Designing a minibinder for a Staphylococcus aureus THUMP domain

The target is the THUMP domain of a probable tRNA sulfurtransferase from Staphylococcus aureus.

Target sequence: NEITYRLSKIFGIKSISPVLKVEKTIEAMSAAAIKFAQQFEENSTFKIDVKRADKNFPMDTYELQRELGGTVLKQIENVSVNVKRPDHEIRVEVRLDAIYMYEEV

Starting binder sequence: MSLEERNLKKILSELKETIKKILKENPNIDDPDGAYKVEVLVKDEKGEDRLYRIFVTADKKGNKVIVRQIEKLQ

Predicted structure:
């Protein structure tokens, strides 16, 4: 990715990651979660971590984590959930304008 | 304003200008989401590095680059 490469050369930048900007629907979030999980290695573990900056979003943190985690488990073979020491963390930030999803490293 | 705040604002300005430049120089760039998580180290008054997480969005043409959030990590 040209943008991430060129930005990495700015003094003080530690890391740059692209972020998926998704619509504020469970369907869009599920599609994005699957997209990340399709790249996980076999027998790896993951966690969905939701942060709700939009306090009025109708699903709470627990509901979102449960729904998205369940969807990944149904669609992606040979992965499992580990909330304590996951191999992969999918971060979901629910904001006023959109939902931002990325893998936390 | 503090030194830390000045250093942060300088980095933010440089980040936004760099993104605008890249997008204008590369009109065919394949960047469908236009959103980036950027972590930066900013020197505080004691000379120690403080970690910030910045969310930035840009439209497809690079005319708008918006800092959506600044989060101080530790």
């Amino acid at each position: 990715n040209e943008i991430t490469y060129r930005l990495s050369k700015i003094f003080g930048i530690k890391s740059i990651s692209p972020v998926l900007k998704v619509e504020k629907t469970i369907e869009a979030m599920s599609a994005a979660a699957i997209k990340f999980a399709q790249q996980f290695e076999e027998n790896s573990t993951f966690k969905i971590d939701v942060k709700r900056a939009d306090k009025n979003f109708p699903m709470d943190t627990y509901e979102l984590q449960r729904e998205l985690g369940g969807t990944v488990l149904k669609q992606i073979e040979n992965v499992s959930v580990n909330v304590k020491r996951p191999d992969h963390e999918i971060r979901v930030e629910v904001r006023l304008d959109a939902i931002y999803m990325y893998e936390e490293v | 304003m503090s030194l830390e705040e000045r250093n942060l604002k300088k980095i933010l300005s440089e980040l936004k200008e760099t993104i605008k430049k890249i997008l204008k120089e590369n009109p065919n760039i394949d960047d469908p989401d236009g959103a980036y998580k950027v972590e930066v180290l900013v020197k505080d008054e004691k000379g120690e590095d403080r970690l910030y997480r910045i969310f930035v969005t840009a439209d497809k043409k690079g005319n708008k680059v918006i800092v959506r959030q600044i989060e101080k990590l530790q």

All structures and binding outcomes here are computed, not measured.

Q: Up, down, or flat: predicted binding after the binder substitutions Y36->N, L41->E, R53->T and F55->D?

A: Far down. In the starting binder, Y36 rests on target I3 and P18, F55 covers target V19, E93 and Y102, R53 forms a salt bridge with target E104, and L41 makes a backbone hydrogen bond to target G12. The new design cannot be placed reliably on the target. Losing aromatic surface is a plausible cause, though no single substitution can be blamed. The starting binder remains the incumbent, the design to beat.

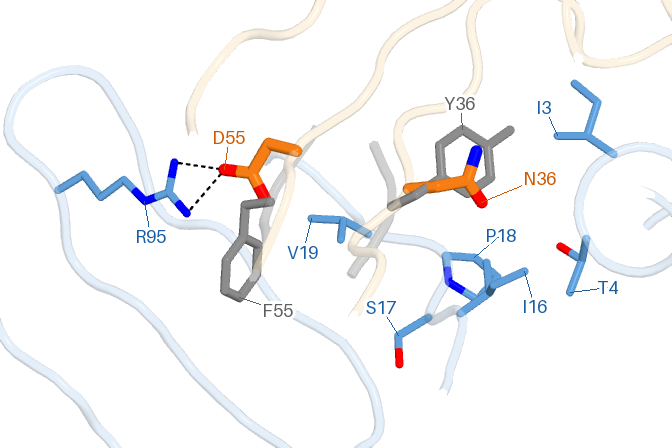
Y36->N and F55->D near target I3, P18, V19 and R95, with old side chains gray, new ones orange and target residues blue. These views use one predicted model apiece and draw its polar contacts as dashes; the discussion ignores those that don't recur across predictions.

Q: Imagine a binder that differs from the incumbent only by L15->A. How would its affinity compare?

A: Its predicted affinity is higher, and it becomes the incumbent. L15, on the binder's first helix, leans against target L7, whereas alanine only grazes target L7, I10 and I13. Elsewhere, binder Y36 reaches target I16 and binder R53 gains a hydrogen bond to target Y102. A smaller side chain may let the rest of the binder settle more comfortably.

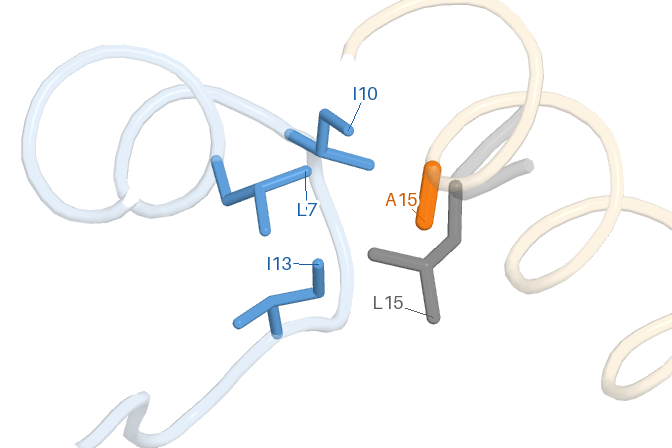
L15->A beside target L7, I10 and I13.

Q: How would you describe the impact of L41->P and K64->Q on binding?

A: Negative, most likely, according to the prediction, so the incumbent stays. Proline, in the binder's first strand, keeps leucine's contact with target K14 but loses the backbone hydrogen bond to target G12. It has no amide hydrogen to donate, which probably makes it a poor partner for strand pairing. Binder loop position 64 has no lasting target contact either way.

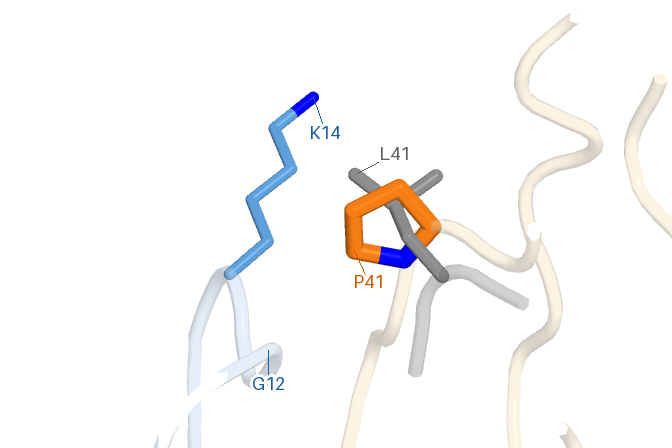
L41->P beside target G12 and K14.

Q: Is binding increased, decreased, or unchanged by A15->L, D33->G, L41->P and K61->E?

A: Sharply decreased in the prediction, and nothing is kept. P41 again lacks the backbone bond to target G12, and the restored L15 merely brushes target I13. Binder loop positions 33 and 61 hold no steady contact before or after. The proline and leucine are the likelier culprits, given how each fares in earlier designs.

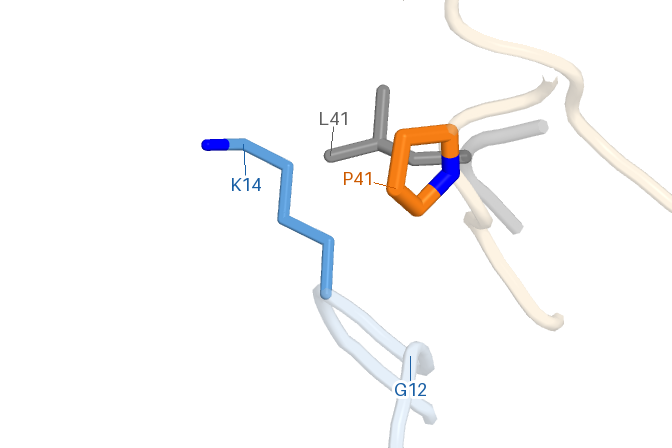
L41->P with target G12 and K14.

Q: Do I19->V and V56->F improve binding to the target?

A: No, the pair is predicted to be roughly neutral, and the incumbent stands. Valine on the binder's helix keeps isoleucine's contacts with target I3 and L7. F56, on the second strand, newly reaches target L7 and I16, but binder E39 loses a hydrogen bond to target S15 and binder T57 leaves target Y100. The gains and losses may cancel.

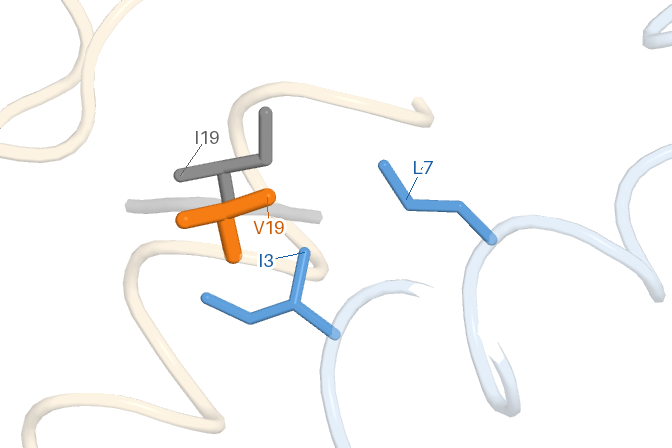
I19->V beside target I3 and L7.

Q: Can I order a design with E14->N, I19->A, K37->L and R53->M without worrying about losing binding?

A: No, predicted binding drops steeply, so the incumbent is unchanged. M53 gives up arginine's salt bridges to target E93 and E104 and its hydrogen bond to target Y102. On the helix, A19 loses target I3 and N14 hardly reaches target I10. L37 keeps its backbone bond to target S17 and adds contact with target V19, apparently too little to compensate.

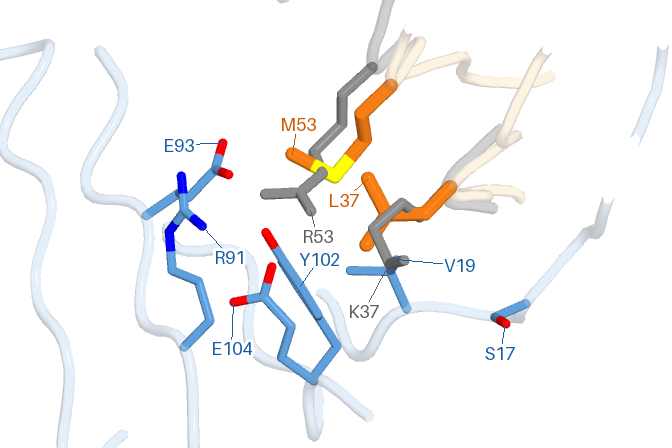
K37->L and R53->M among target S17, V19, E93, Y102 and E104.

Q: Up, down, or flat: binding after E14->Y and R53->P?

A: Far down, as modelled, and both are discarded. Y14 lies against target I10 just as glutamate does, but P53 loses all of arginine's polar contacts with target E93, Y102 and E104. Proline may also distort the binder's second strand, which would fit binder T57 slipping off target Y100.

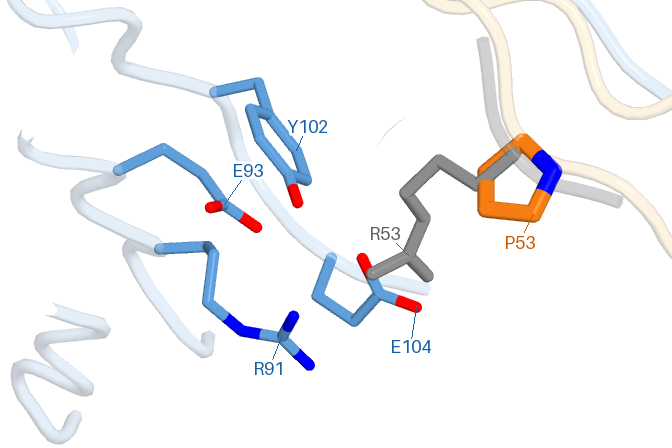
R53->P near target R91, E93, Y102 and E104.

Q: Imagine the incumbent with only A35->I and Q69->E changed. How would its affinity compare?

A: Higher affinity is predicted, making this the new incumbent. I35 keeps the backbone bond to target V19 and trades alanine's contact with target Y100 for packing against target V19 and K21. On the binder's third strand, E69 turns a hydrogen bond with target R95 into a salt bridge. Either the larger hydrophobic side chain or the complementary charge could be responsible.

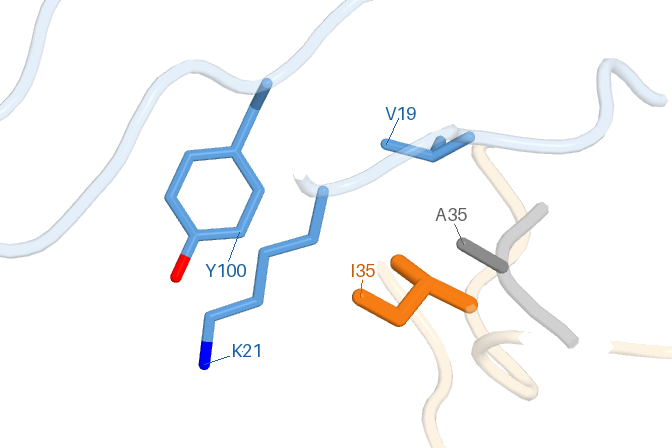
A35->I beside target V19, K21 and Y100.

Q: How would you describe the impact of I35->A and Y36->F?

A: Most likely negative for modelled binding, so neither is adopted. A35 still meets target V19 but no longer reaches target K21. F36 keeps the ring's contacts with target I3, I16 and P18, but without a hydroxyl it loses the hydrogen bond to target N1. Binder K37 also loses a salt bridge to target E104. Which loss matters most is unclear.

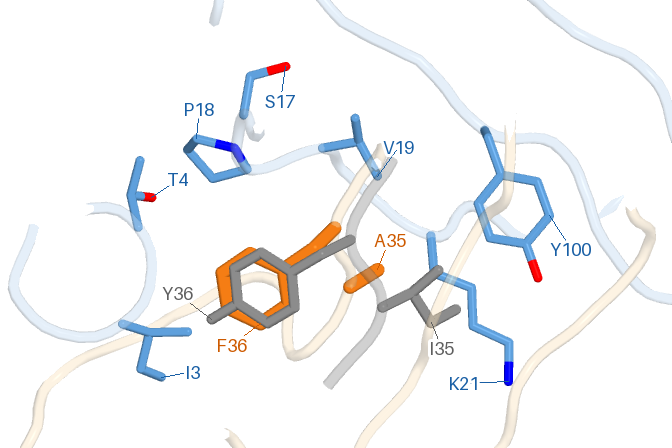
Y36->F and I35->A near target I3, P18, V19 and K21.

Q: Would you classify binding after I35->V as increased, decreased, or unchanged?

A: Essentially unchanged in the prediction, and the incumbent keeps I35. Valine makes the same backbone bond to target V19 and the same contacts with target V19 and K21. Both side chains are beta-branched and suit a strand, so isoleucine's extra carbon seems to add little.

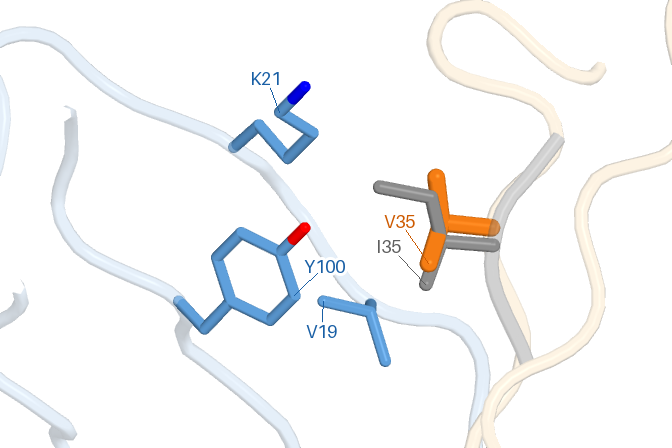
I35->V beside target V19, K21 and Y100.

Q: Do A15->E and D31->M improve binding?

A: No, they make predicted binding much worse, and the incumbent holds. E15 retains only a glancing contact with target I10, and M31, in a loop, loses aspartate's faint touch on target I3. The whole binder shifts, with its I22 leaving target E2 and R6. A charged side chain probably sits badly beside the hydrophobic target residues L7, I10 and I13, though the loop substitution may contribute.

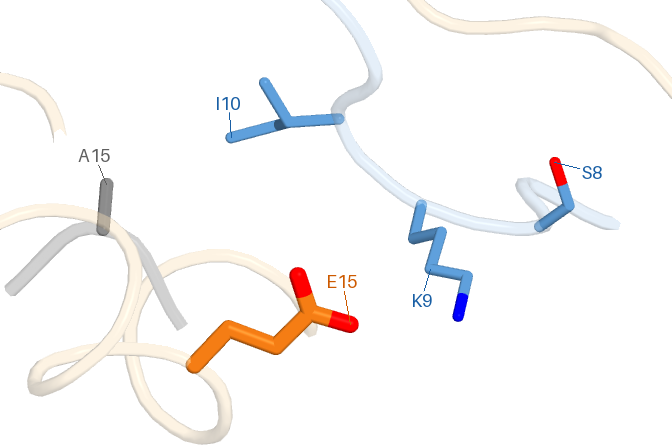
A15->E near target S8, K9 and I10, with the old binder laid onto the new pose.

Q: Can I order E14->M without worrying about losing binding?

A: Yes, binding is expected to hold steady, although without a gain the incumbent keeps E14. Methionine and glutamate both rest against target I10 from the binder's helix. This suggests that the contact relies on the side chain's carbon stem more than on its charge.

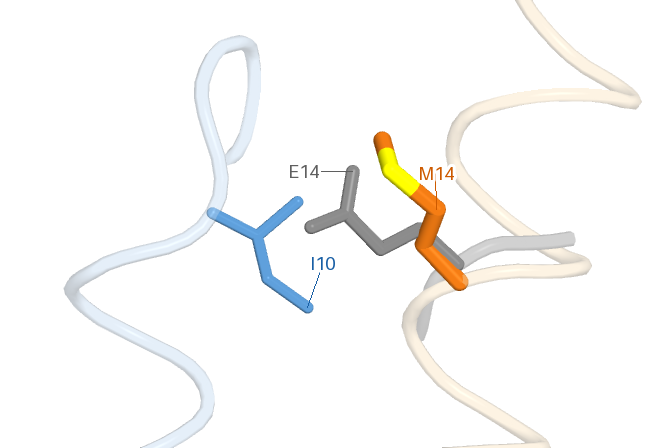
E14->M beside target I10.

Q: Up, down, or flat: binding after R53->D and E69->L?

A: Down, by prediction, so the incumbent stays. Binder R53 pairs with target E104 and binder E69 with target R95, while neither replacement keeps a stable contact. Removing arginine does take a positive charge away from target R91, but any relief seems to be outweighed by the lost salt bridges.

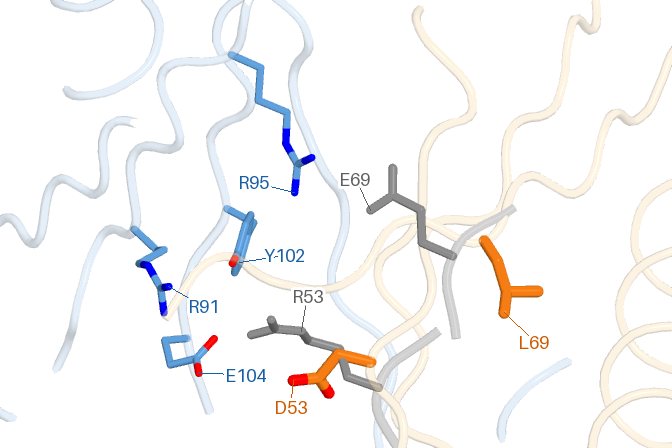
R53->D and E69->L near target R91, R95, Y102 and E104.

Q: Imagine a version differing from the incumbent only by T18->I, I29->L, Y36->F and L41->F. How would its affinity compare?

A: Its computed affinity is higher, and all four substitutions carry forward. The helix changes partners: binder position 18 moves from target L7 to I16, as does binder I19. L29 and F36 both let go of target I3, and F36 loses the bond to target N1 while staying on target I16 and P18. F41 preserves leucine's contacts with target G12 and K14. The gain may come from hydrophobic side chains gathering around target I16, or from a new salt bridge between binder D30 and target K35.

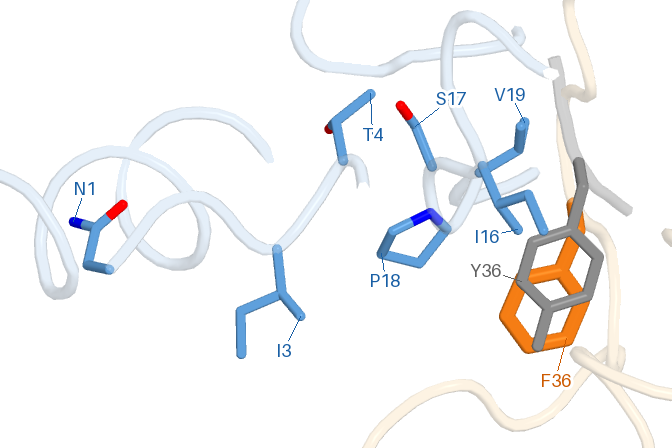
Y36->F near target N1, I3, I16 and P18.

Q: How would you describe the impact of E14->W and K37->V?

A: Negligible, most likely: predicted binding is about level, and neither is kept. W14 settles against target F11, which glutamate only skims. V37 retains lysine's backbone bond to target S17 and its contact with target Y102, and adds packing with target S17 and V19. Binder F55 meanwhile leaves target V19, perhaps offsetting the additions.

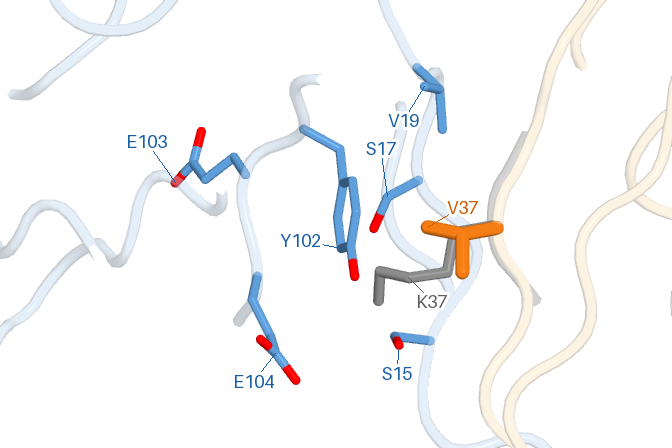
K37->V beside target S17, V19 and Y102.

Q: Is binding increased, decreased, or unchanged by I19->T, D33->K, F36->Y and F41->P?

A: Greatly decreased, as computed, leaving the incumbent in place. Proline once more removes the backbone bond to target G12. T19 still meets target I16 but brings a polar group to that hydrophobic spot, and binder I18 moves off it. K33 loses a faint contact with target K21, while Y36 keeps the ring's contacts and adds target S17. Proline is the recurring suspect, though it is never tested alone.

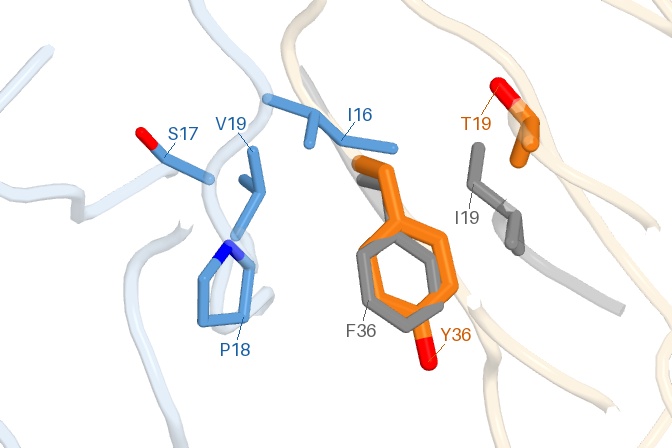
F36->Y and I19->T near target I16, S17 and P18.

Q: Do A15->L, I18->T, F36->Y and K60->T improve binding?

A: No, modelled binding is worse, and the incumbent remains. The first three restore starting residues and much of the earlier arrangement: L15 and T18 return to target L7, and Y36 reaches target N1, I3 and T4. Binder positions 18 and 19 both leave target I16, while loop position 60 stays out of contact. The helix appears better served by target I16 than by those older contacts.

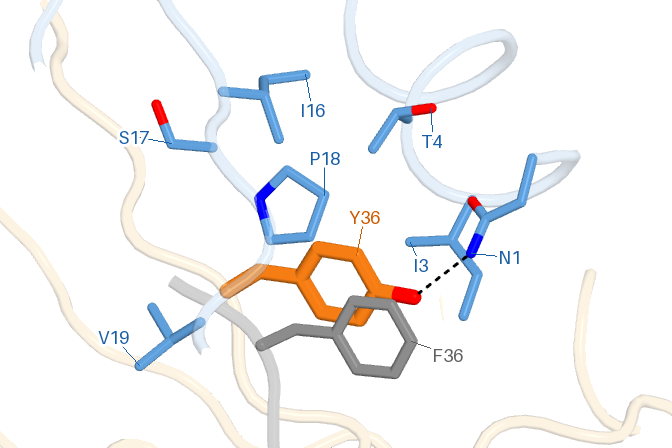
F36->Y near target N1, I3, T4, I16 and P18.

Q: Can I order N28->E, G34->I, I35->A and K61->E without worrying about losing binding?

A: Yes, binding is predicted to improve, and this design becomes the incumbent. I34 lightly touches target P18 and V19, where glycine makes no steady contact. A35 keeps the backbone bond to target V19, its packing moving from target V19 and K21 to Y100. Binder D33 gains a backbone hydrogen bond to target K21, and neither new loop glutamate engages the target. The longer strand pairing may explain the gain, but no substitution is isolated. Since I35->A also appears in a losing design, its effect may depend on its neighbours.

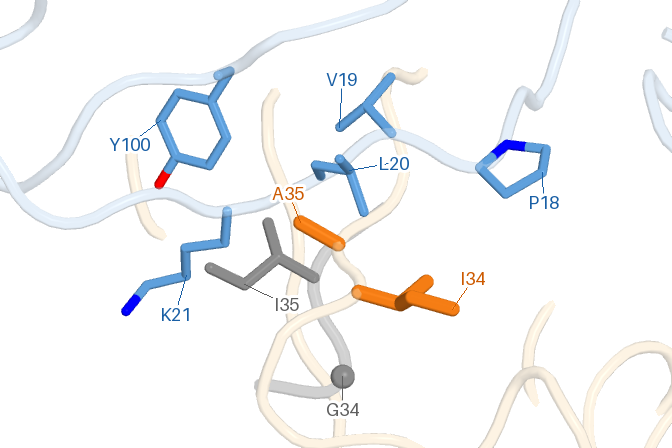
I35->A and G34->I near target P18, V19, K21 and Y100.

That design is the best overall, with a confidently modelled interface and far better predicted binding than the start. It carries L15->A, T18->I, N28->E, I29->L, G34->I, Y36->F, L41->F, K61->E and Q69->E.

Final binder sequence: MSLEERNLKKILSEAKEIIKKILKENPELDDPDIAFKVEVFVKDEKGEDRLYRIFVTADKEGNKVIVREIEKLQ

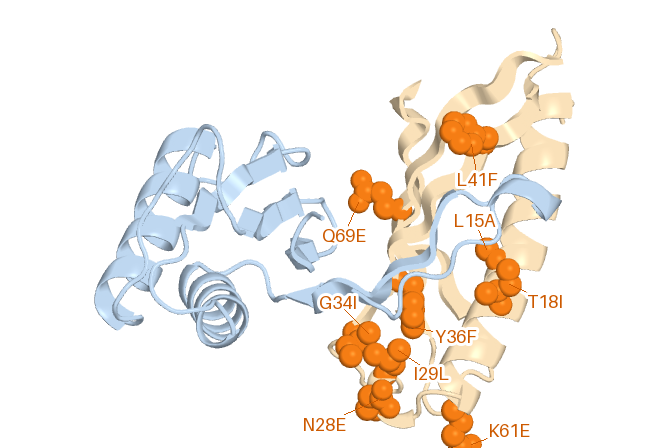
The final complex, with the target pale blue, the binder pale orange and side chains that differ from the start as orange spheres.

The predictions favor a binder whose first strand pairs with the target's backbone from G12 to K21, through binder positions 33, 35, 37, 39 and 41. Side chains there have some freedom: alanine, valine or isoleucine at 35 depending on context, lysine or valine at 37, and leucine or phenylalanine at 41. Beside that strand, they favor a small alanine at binder position 15 and hydrophobic I18, I19, F36 and V38 around target I16. Aromatic binder F55 covers target V19 and Y100, while charged residues complete the interface: binder R53 pairs with target E93, E69 with target R95, and E71 with target K51 and R95.

The designs predicted to fare worse suggest what to avoid: proline at binder position 41, leucine or glutamate at 15, replacement of R53, and small polar residues in place of the rings at 36 and 55. Most of these warnings come from combined substitutions, and only the preference for alanine over leucine at 15 is shown in isolation.